Side-chain swaps in a minibinder for an MTH1187 family protein

The target was the MTH1187 family thiamine-binding protein from a Candidatus Methanomethylicia archaeon.

Target sequence: MTAIVEFTVLPLGTPGTSARQYVAKALKALKDAGYSYQLTPMGTIVEAPTIEEALKAVTIAHNSLFEEGVQRVVTVIKVDDRRDKPGMRAQEKVEAALSELKKLEGEG

Starting binder sequence: SEEVRELMANLGDDLRMLARNGFSADEIKEILNFMIELFADVLGLSDEETQALKDEASEMVDEYFAQQ

Computed backbone of the complex, before any changes:
Amino acid sequence: MTAIVEFTVLPLGTPGTSARQYVAKALKALKDAGYSYQLTPMGTIVEAPTIEEALKAVTIAHNSLFEEGVQRVVTVIKVDDRRDKPGMRAQEKVEAALSELKKLEGEG
Amino acid sequence: SEEVRELMANLGDDLRMLARNGFSADEIKEILNFMIELFADVLGLSDEETQALKDEASEMVDEYFAQQ
């Protein structure tokens, strides 16, 4: 995986409506479409093999807000497409597996 | 407080980017308020703390546009 997007879907013209409602809708749409994501205080992170796949996830989240009757959505996207270090994501997966193994050993 | 400091720096960057892309002060305030609500929900901030952040963001927007 060489592409990371961090994005926020921002409905406009929705006075008095909680941000949590719209975020939950977008996250459900991502989950139903089979995407893994990480919610942070600053936005939603999706990692993908290509920028095209990462932006597909953003599009799904963006479009989902219109199903709630919103007439205008602004989506802010930050893209990091890291092709200069093609092994980086594999290293992160190894580190995650080692961290999980360490948890199992500590519980044994 | 470190998370709040990072939030406010990021809101400043977003304010400048949105203004350069032609969003009005009112539109930017709505956008920043949404981001603050998300931040507050994730970190479990009180309603009072959340409103204080919204007031600060509104002042940032007004100051930016007064200098233009």

Every structure and effect described here came from computational prediction, and none was measured.

1. The first variant put alanine in place of the binder's Glu3, aspartate in place of Glu27 and arginine in place of Asp41. Glu3, on helix 1, had grazed target Met42, while Glu27 and Asp41, on helix 2, had formed salt bridges with target Arg72 and Arg20. With these swaps applied, binding was predicted to go down, and the starting design remained the running best. No reliable pose emerged. Shortening one acid and reversing the other's charge may have compromised both bridges.

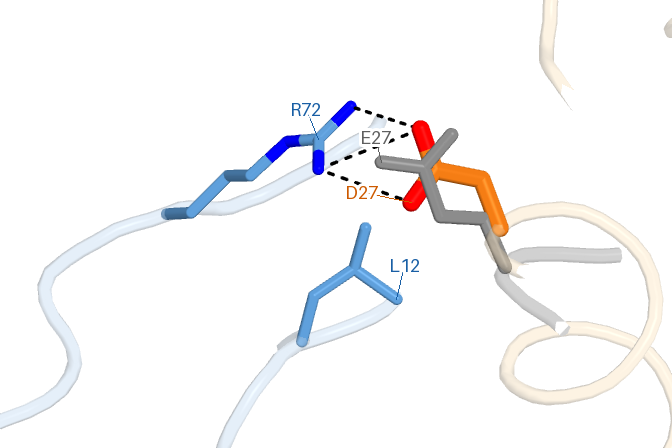
Aspartate (orange) in place of Glu27 (gray), with target Leu12 and Arg72 (blue). Each close-up shows one of several predicted models, with close polar atoms joined by dashes; the description keeps to bonds found in a majority of the models.

2. Tyrosine was tried in place of Leu43, a helix 2 residue resting against target Pro41. Predicted affinity showed no real departure from the running best, and leucine was retained. Tyrosine met the same proline and found no new partner, suggesting that its ring and hydroxyl offered little here.

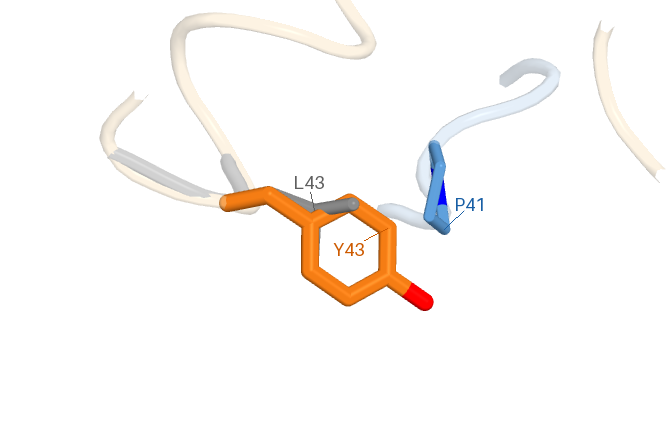
Tyrosine in place of Leu43 beside target Pro41, with the old binder laid onto the new pose.

3. Helix 2 received arginine in place of Ile31 and leucine in place of Phe34. Ile31 had touched target Leu10 and Leu12, and Phe34 had nestled among target Leu10, Pro11, Ala19, Tyr22 and Val23. What the pair did, basically, was reduce predicted binding, and it was dropped. The binder's placement became uncertain. A charge among leucines and a smaller group in the ring's niche were both plausible liabilities.

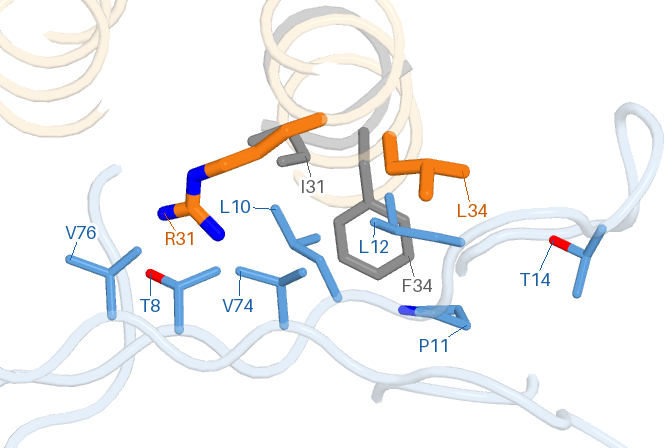
Arginine in place of Ile31 and leucine in place of Phe34, with target residues including Leu10, Pro11 and Leu12.

4. Arginine went in place of Glu6, which lay on helix 1 and only brushed target Met42. With this swap, binding was predicted to go up, and the variant became the running best. Arginine touched Met42 just as lightly, so the contacts did not explain the gain. A longer-range electrostatic effect on this acidic binder was one possibility.

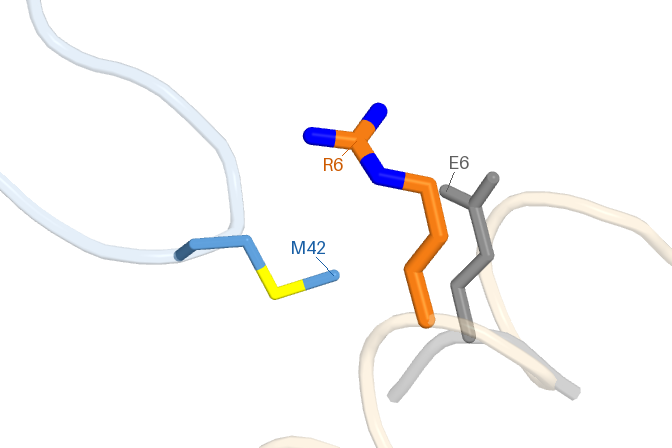
Arginine in place of Glu6, with target Met42.

5. This variant carried leucine in place of Val42 and alanine in place of Leu43, on helix 2. The valine had lain against target Leu39, Thr40 and Pro41, and Leu43 against the same proline. Predicted affinity declined from the running best, and neither swap was kept. The new leucine held the valine's partners, but alanine made no lasting contact, perhaps leaving Pro41 less well covered.

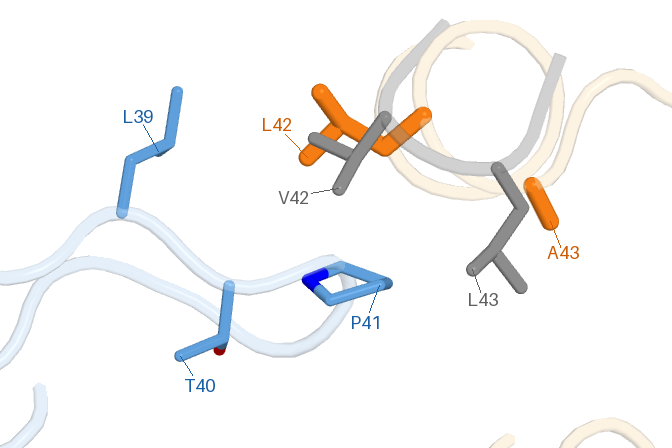
Leucine in place of Val42 and alanine in place of Leu43, with target Leu39, Thr40 and Pro41.

6. Glutamate returned in place of Arg6, which had skimmed target Met42, alongside alanine in place of Ser58, a helix 3 residue without a steady target partner. In essence, the swaps reduced modelled binding, so Arg6 stayed. Neither new residue held a target contact. Binder Glu30 gained a hydrogen bond to the backbone of target Thr14, while binder Val42 left target Thr40. The loss agreed with the preference for arginine in variant 4.

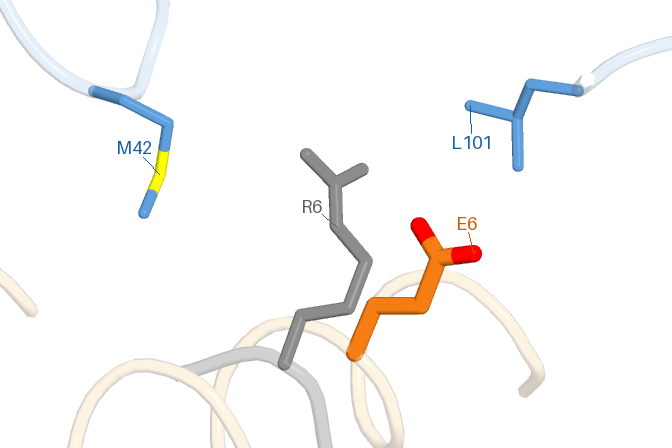
Glutamate in place of Arg6, with target Met42 and Leu101.

7. Helix 2 took phenylalanine in place of Leu38, which had touched target Val23, and glycine in place of Asp41, the salt-bridge partner of target Arg20. With both applied, binding was expected to fall, and the variant was set aside. The ring reached target Val23, Leu39, Pro41 and Gly43, but binder Phe34 lost Val23 and the bridge disappeared. Those losses, with glycine's tendency to loosen helices, may have outweighed the wider packing.

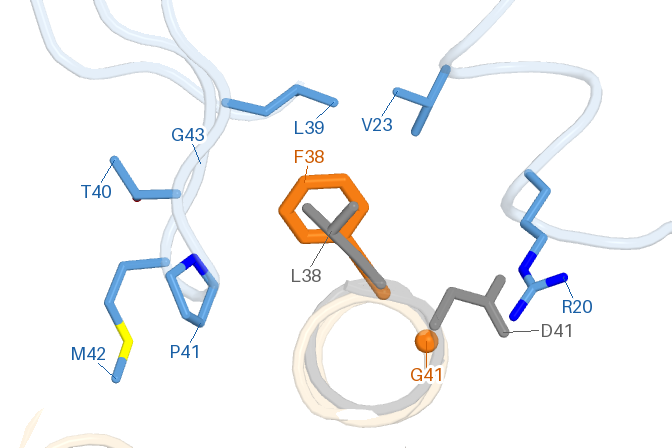
Phenylalanine in place of Leu38 and glycine in place of Asp41, with target residues including Arg20, Val23, Leu39 and Pro41.

8. Proline in place of Glu30 accompanied leucine in place of Phe34. On helix 2, Glu30 had leaned on target Leu12 and hydrogen-bonded to the backbone of target Gly13, while Phe34 had filled its nonpolar niche. Computed affinity declined steeply from the running best, which stood. No dependable pose was found. Proline, lacking a backbone amide hydrogen, probably disturbed the helix, although removal of the ring could also have contributed.

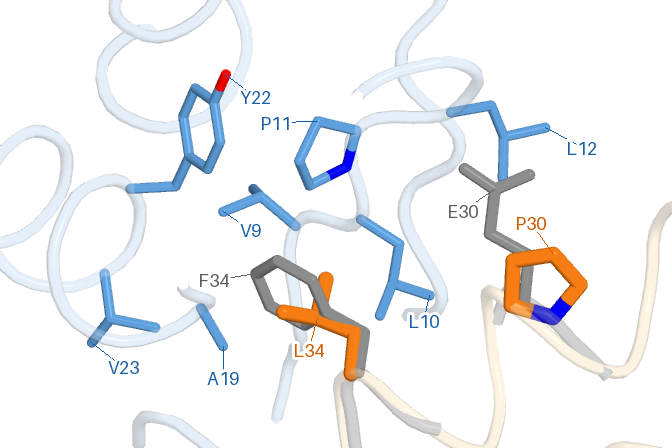
Proline in place of Glu30 and leucine in place of Phe34, laid onto the earlier design's pose, with target residues including Leu10, Leu12 and Tyr22.

9. On helix 1, glutamine stood in place of Arg6 and glycine in place of Asp14. The old residues had made only glancing contact with target Met42 and Val76, respectively. What these swaps did was reduce predicted binding sharply, and both were discarded. The complex could not be modelled with confidence. Such light contacts hardly explained the drop, though glycine may have destabilized the helix.

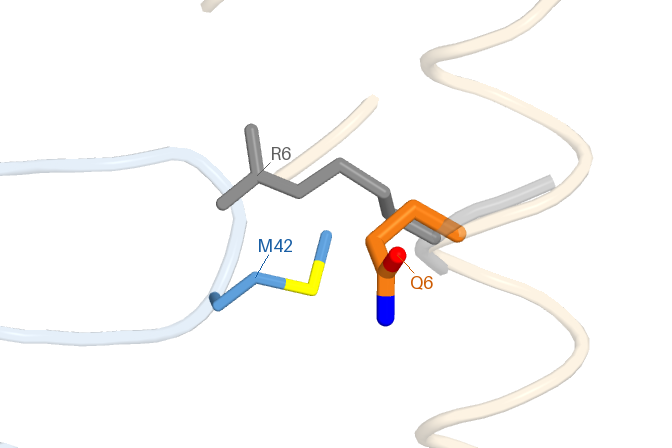
Glutamine in place of Arg6, with target Met42.

10. The binder received valine in place of Asn10, glycine in place of Glu30 and tyrosine in place of Phe34. Asn10, on helix 1, had touched target Met42 and hydrogen-bonded to target Lys78. Glu30 had held the target's Leu12–Gly13 loop, and Phe34 its usual niche. With all three applied, binding was predicted to go far down, and none was kept. The pose was unresolved. Lost hydrogen bonds, a looser helix and a buried hydroxyl were all possible causes.

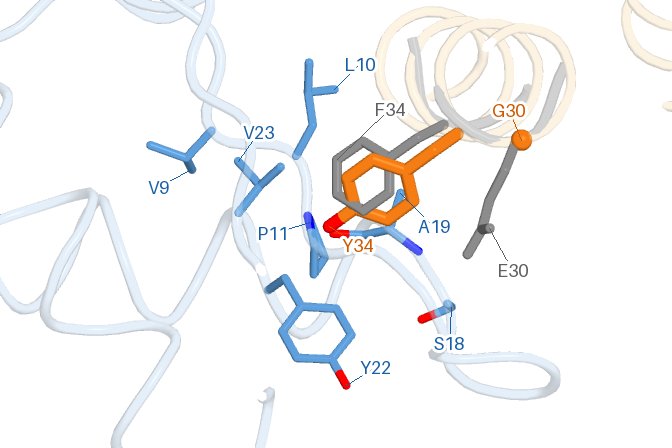
Glycine in place of Glu30 and tyrosine in place of Phe34, laid onto the earlier design's pose, with target residues including Pro11, Ala19 and Tyr22.

11. Threonine alone was put in place of Ile31, which had rested on target Leu12. Predicted affinity showed a large decline from the running best, so isoleucine stayed. No trustworthy pose remained. Since both residues branch at the beta carbon, threonine's smaller size and polar hydroxyl were the likely faults, implying a need for nonpolar bulk here.

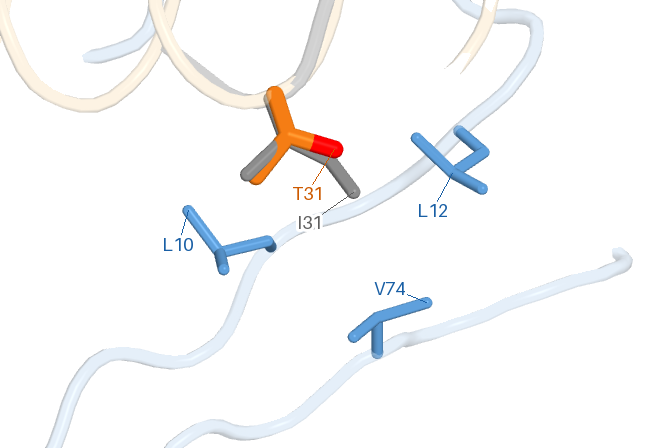
Threonine in place of Ile31, laid onto the earlier design's pose, with target Leu10, Leu12 and Val74.

12. Phenylalanine in place of Leu38 was paired with asparagine in place of Val42. The leucine had met target Val23, and the valine target Leu39, Thr40 and Pro41. Basically, the pair greatly reduced computed binding, and it was rejected. The binder could not be placed reliably. Asparagine may have suited the valine's largely nonpolar surroundings poorly, though the phenylalanine, shared with variant 7, was also suspect.

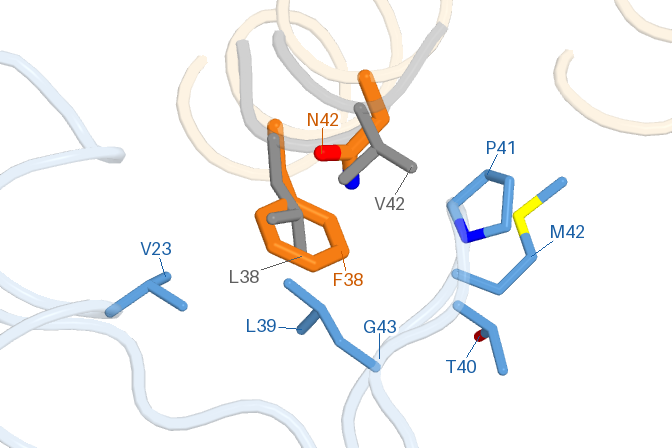
Phenylalanine in place of Leu38 and asparagine in place of Val42, with target Val23 and Leu39 through Gly43.

13. Helix 2 took glutamine in place of Met35 and histidine in place of Leu38, residues that had contacted target Leu10 and Val23, respectively. With these swaps, binding was predicted to go up greatly, giving a new running best. Gln35 kept the Leu10 contact. His38 touched target Val23, Leu39 and Pro41 and hydrogen-bonded to the backbone of target Thr40, while binder Glu30 gained a bond to that of target Thr14. Histidine probably helped by combining ring packing with a bond that phenylalanine could not make, but its share was not separated from glutamine's.

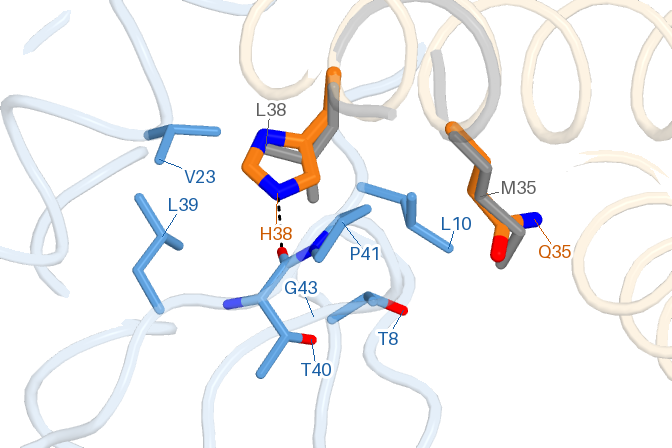
Glutamine in place of Met35 and histidine in place of Leu38, with target residues including Leu10, Val23 and Thr40.

14. Helix 1 received glutamine in place of Asn10, which had lain against target Met42, and tryptophan in place of Asp14, which had scarcely reached target Val76. Predicted affinity improved over the running best, and both swaps were carried forward. Trp14 spread over target Thr8, Leu10 and Val76, while binder Gln10 and Gln35 both hydrogen-bonded to the Met42 backbone. Binder Phe23 gained target Arg72, although binder Leu7 left Met42 and Gln35 left Leu10. Covering the nonpolar strand surface and satisfying backbone groups could each have helped.

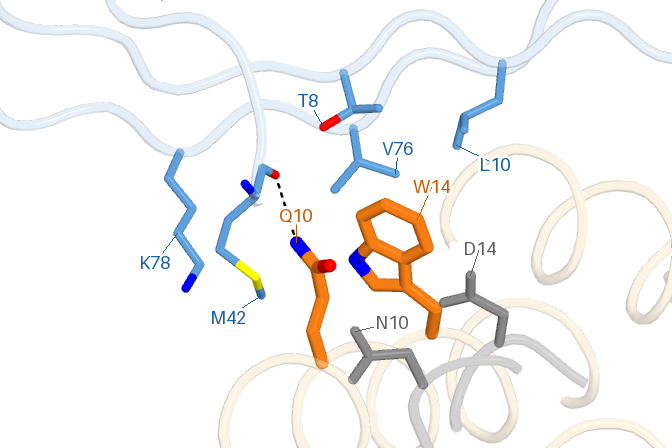
Glutamine in place of Asn10 and tryptophan in place of Asp14, with target Thr8, Leu10, Met42, Val76 and Lys78.

15. This variant had isoleucine in place of Arg6, leucine in place of Gln10 and tyrosine in place of Gln35. Arg6 had brushed target Met42 and Leu101, and both glutamines had bonded to the Met42 backbone. What the swaps did was cut modelled binding severely, and they were abandoned. All three new residues pressed against Met42, and Tyr35 kept a backbone bond while reaching target Thr8 and Leu10. However, Gln10's bond vanished, binder Phe34 lost target Val23, and binder Val42 lost target Thr40. The added bulk may have unseated helix 2.

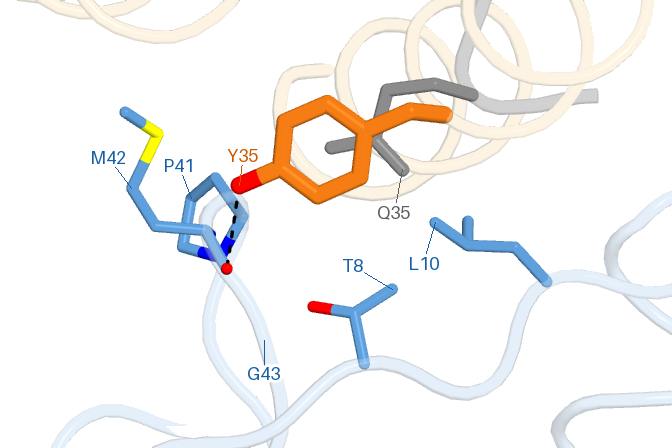
Tyrosine in place of Gln35, with target residues including Thr8, Leu10 and Met42.

16. Glutamate in place of Arg6 was combined with isoleucine in place of Leu18 and asparagine in place of Phe23. On helix 1, Arg6 had grazed target Met42 and Leu101, and Leu18 target Val74. Phe23, in the binder's loop, had covered target Arg72 and Val74. With this set applied, binding was predicted to go down, leaving the running best unchanged. Glu6 and Ile18 made only faint contacts. Asn23 hydrogen-bonded to Arg72 but gave up Val74, and binder Leu7 regained Met42. Losing the ring, the arginine or both probably cost more than these additions returned.

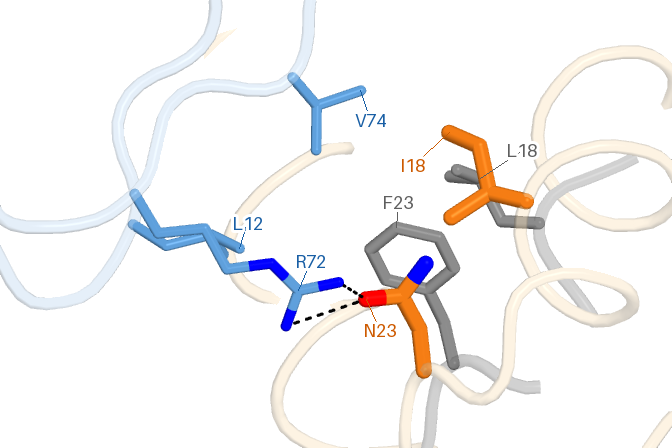
Isoleucine in place of Leu18 and asparagine in place of Phe23, with target Leu12, Arg72 and Val74.

17. The binder took asparagine in place of Glu2, phenylalanine in place of Leu18 and leucine in place of Ile31. Glu2, early in helix 1, had lacked a steady target partner, Leu18 had just reached target Val74, and Ile31 had touched target Leu10, Leu12 and Val74. Computed affinity improved over the running best, and all three swaps were adopted. Phe18 settled on target Val74 and Val76, Leu31 kept isoleucine's partners, and Asn2 stayed free, while binder Phe23 lost target Arg72. Fuller coverage of the valines was a likely reason, though no swap was tested alone.

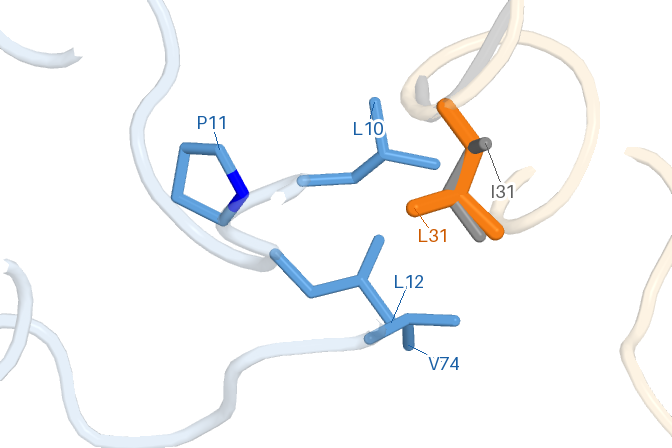
Leucine in place of Ile31, with target Leu10, Pro11, Leu12 and Val74.

18. Lysine went in place of Gln10, aspartate in place of Trp14 and leucine in place of His38. Gln10 and His38 had bonded to the target backbone at Met42 and Thr40, besides packing nearby, and Trp14 had covered target Thr8, Leu10 and Val76. In essence, these swaps reduced predicted binding, and none was retained. Lys10 touched Met42 without the bond, Asp14 merely grazed Val76, and Leu38 reached only target Val23. Binder Gln35 traded its backbone bond for contact with Leu10. The decline plausibly reflected lost hydrogen bonds and lost packing together.

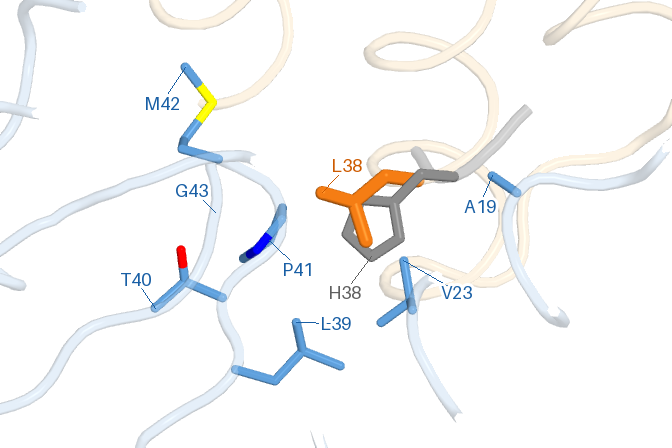
Leucine in place of His38, with target residues including Val23, Leu39, Thr40 and Pro41.

The best design overall was variant 17, predicted to bind far better than the start. It carried Asn2, Arg6, Gln10, Trp14, Phe18, Leu31, Gln35 and His38, accumulated from variants 4, 13, 14 and 17, and its interface was modelled with confidence.

Final binder sequence: SNEVRRLMAQLGDWLRMFARNGFSADEIKELLNFQIEHFADVLGLSDEETQALKDEASEMVDEYFAQQ

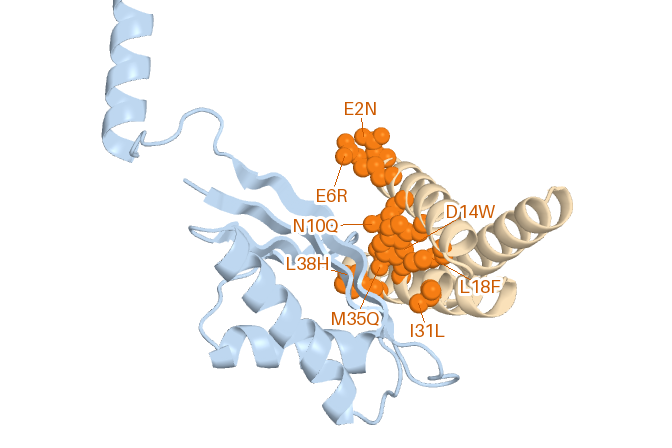
The whole final complex, with the target pale blue, the binder pale orange and the side chains that differ from the start as orange spheres.

The predictions favored a binder that covered the target's nonpolar patch of Leu10, Leu12, Val74 and Val76, using aromatic side chains at positions 14, 18 and 23, methionine at 17, and leucine or isoleucine at 31. Binder Phe34 occupied the adjoining niche, while binder Phe39, Val42 and Leu43 gathered around target Pro41. They also favored polar side chains able to reach the target backbone: glutamines at 10 and 35 for Met42, histidine at 38 for Thr40, and glutamates at 30 for Gly13 and Thr14 and at 37 for Ala19. Binder Glu27 and Asp41 paired with target Arg72 and Arg20, and arginine was preferred to glutamate at 6 for reasons the contacts left open.

The clearest thing to avoid was a small polar residue at binder position 31. With less certainty, because those swaps came in groups, the predictions disfavored glycine or proline within the contacting helices, replacing Phe34, breaking the salt bridges, and adding nonpolar bulk at the expense of a backbone hydrogen bond or a neighbor's packing.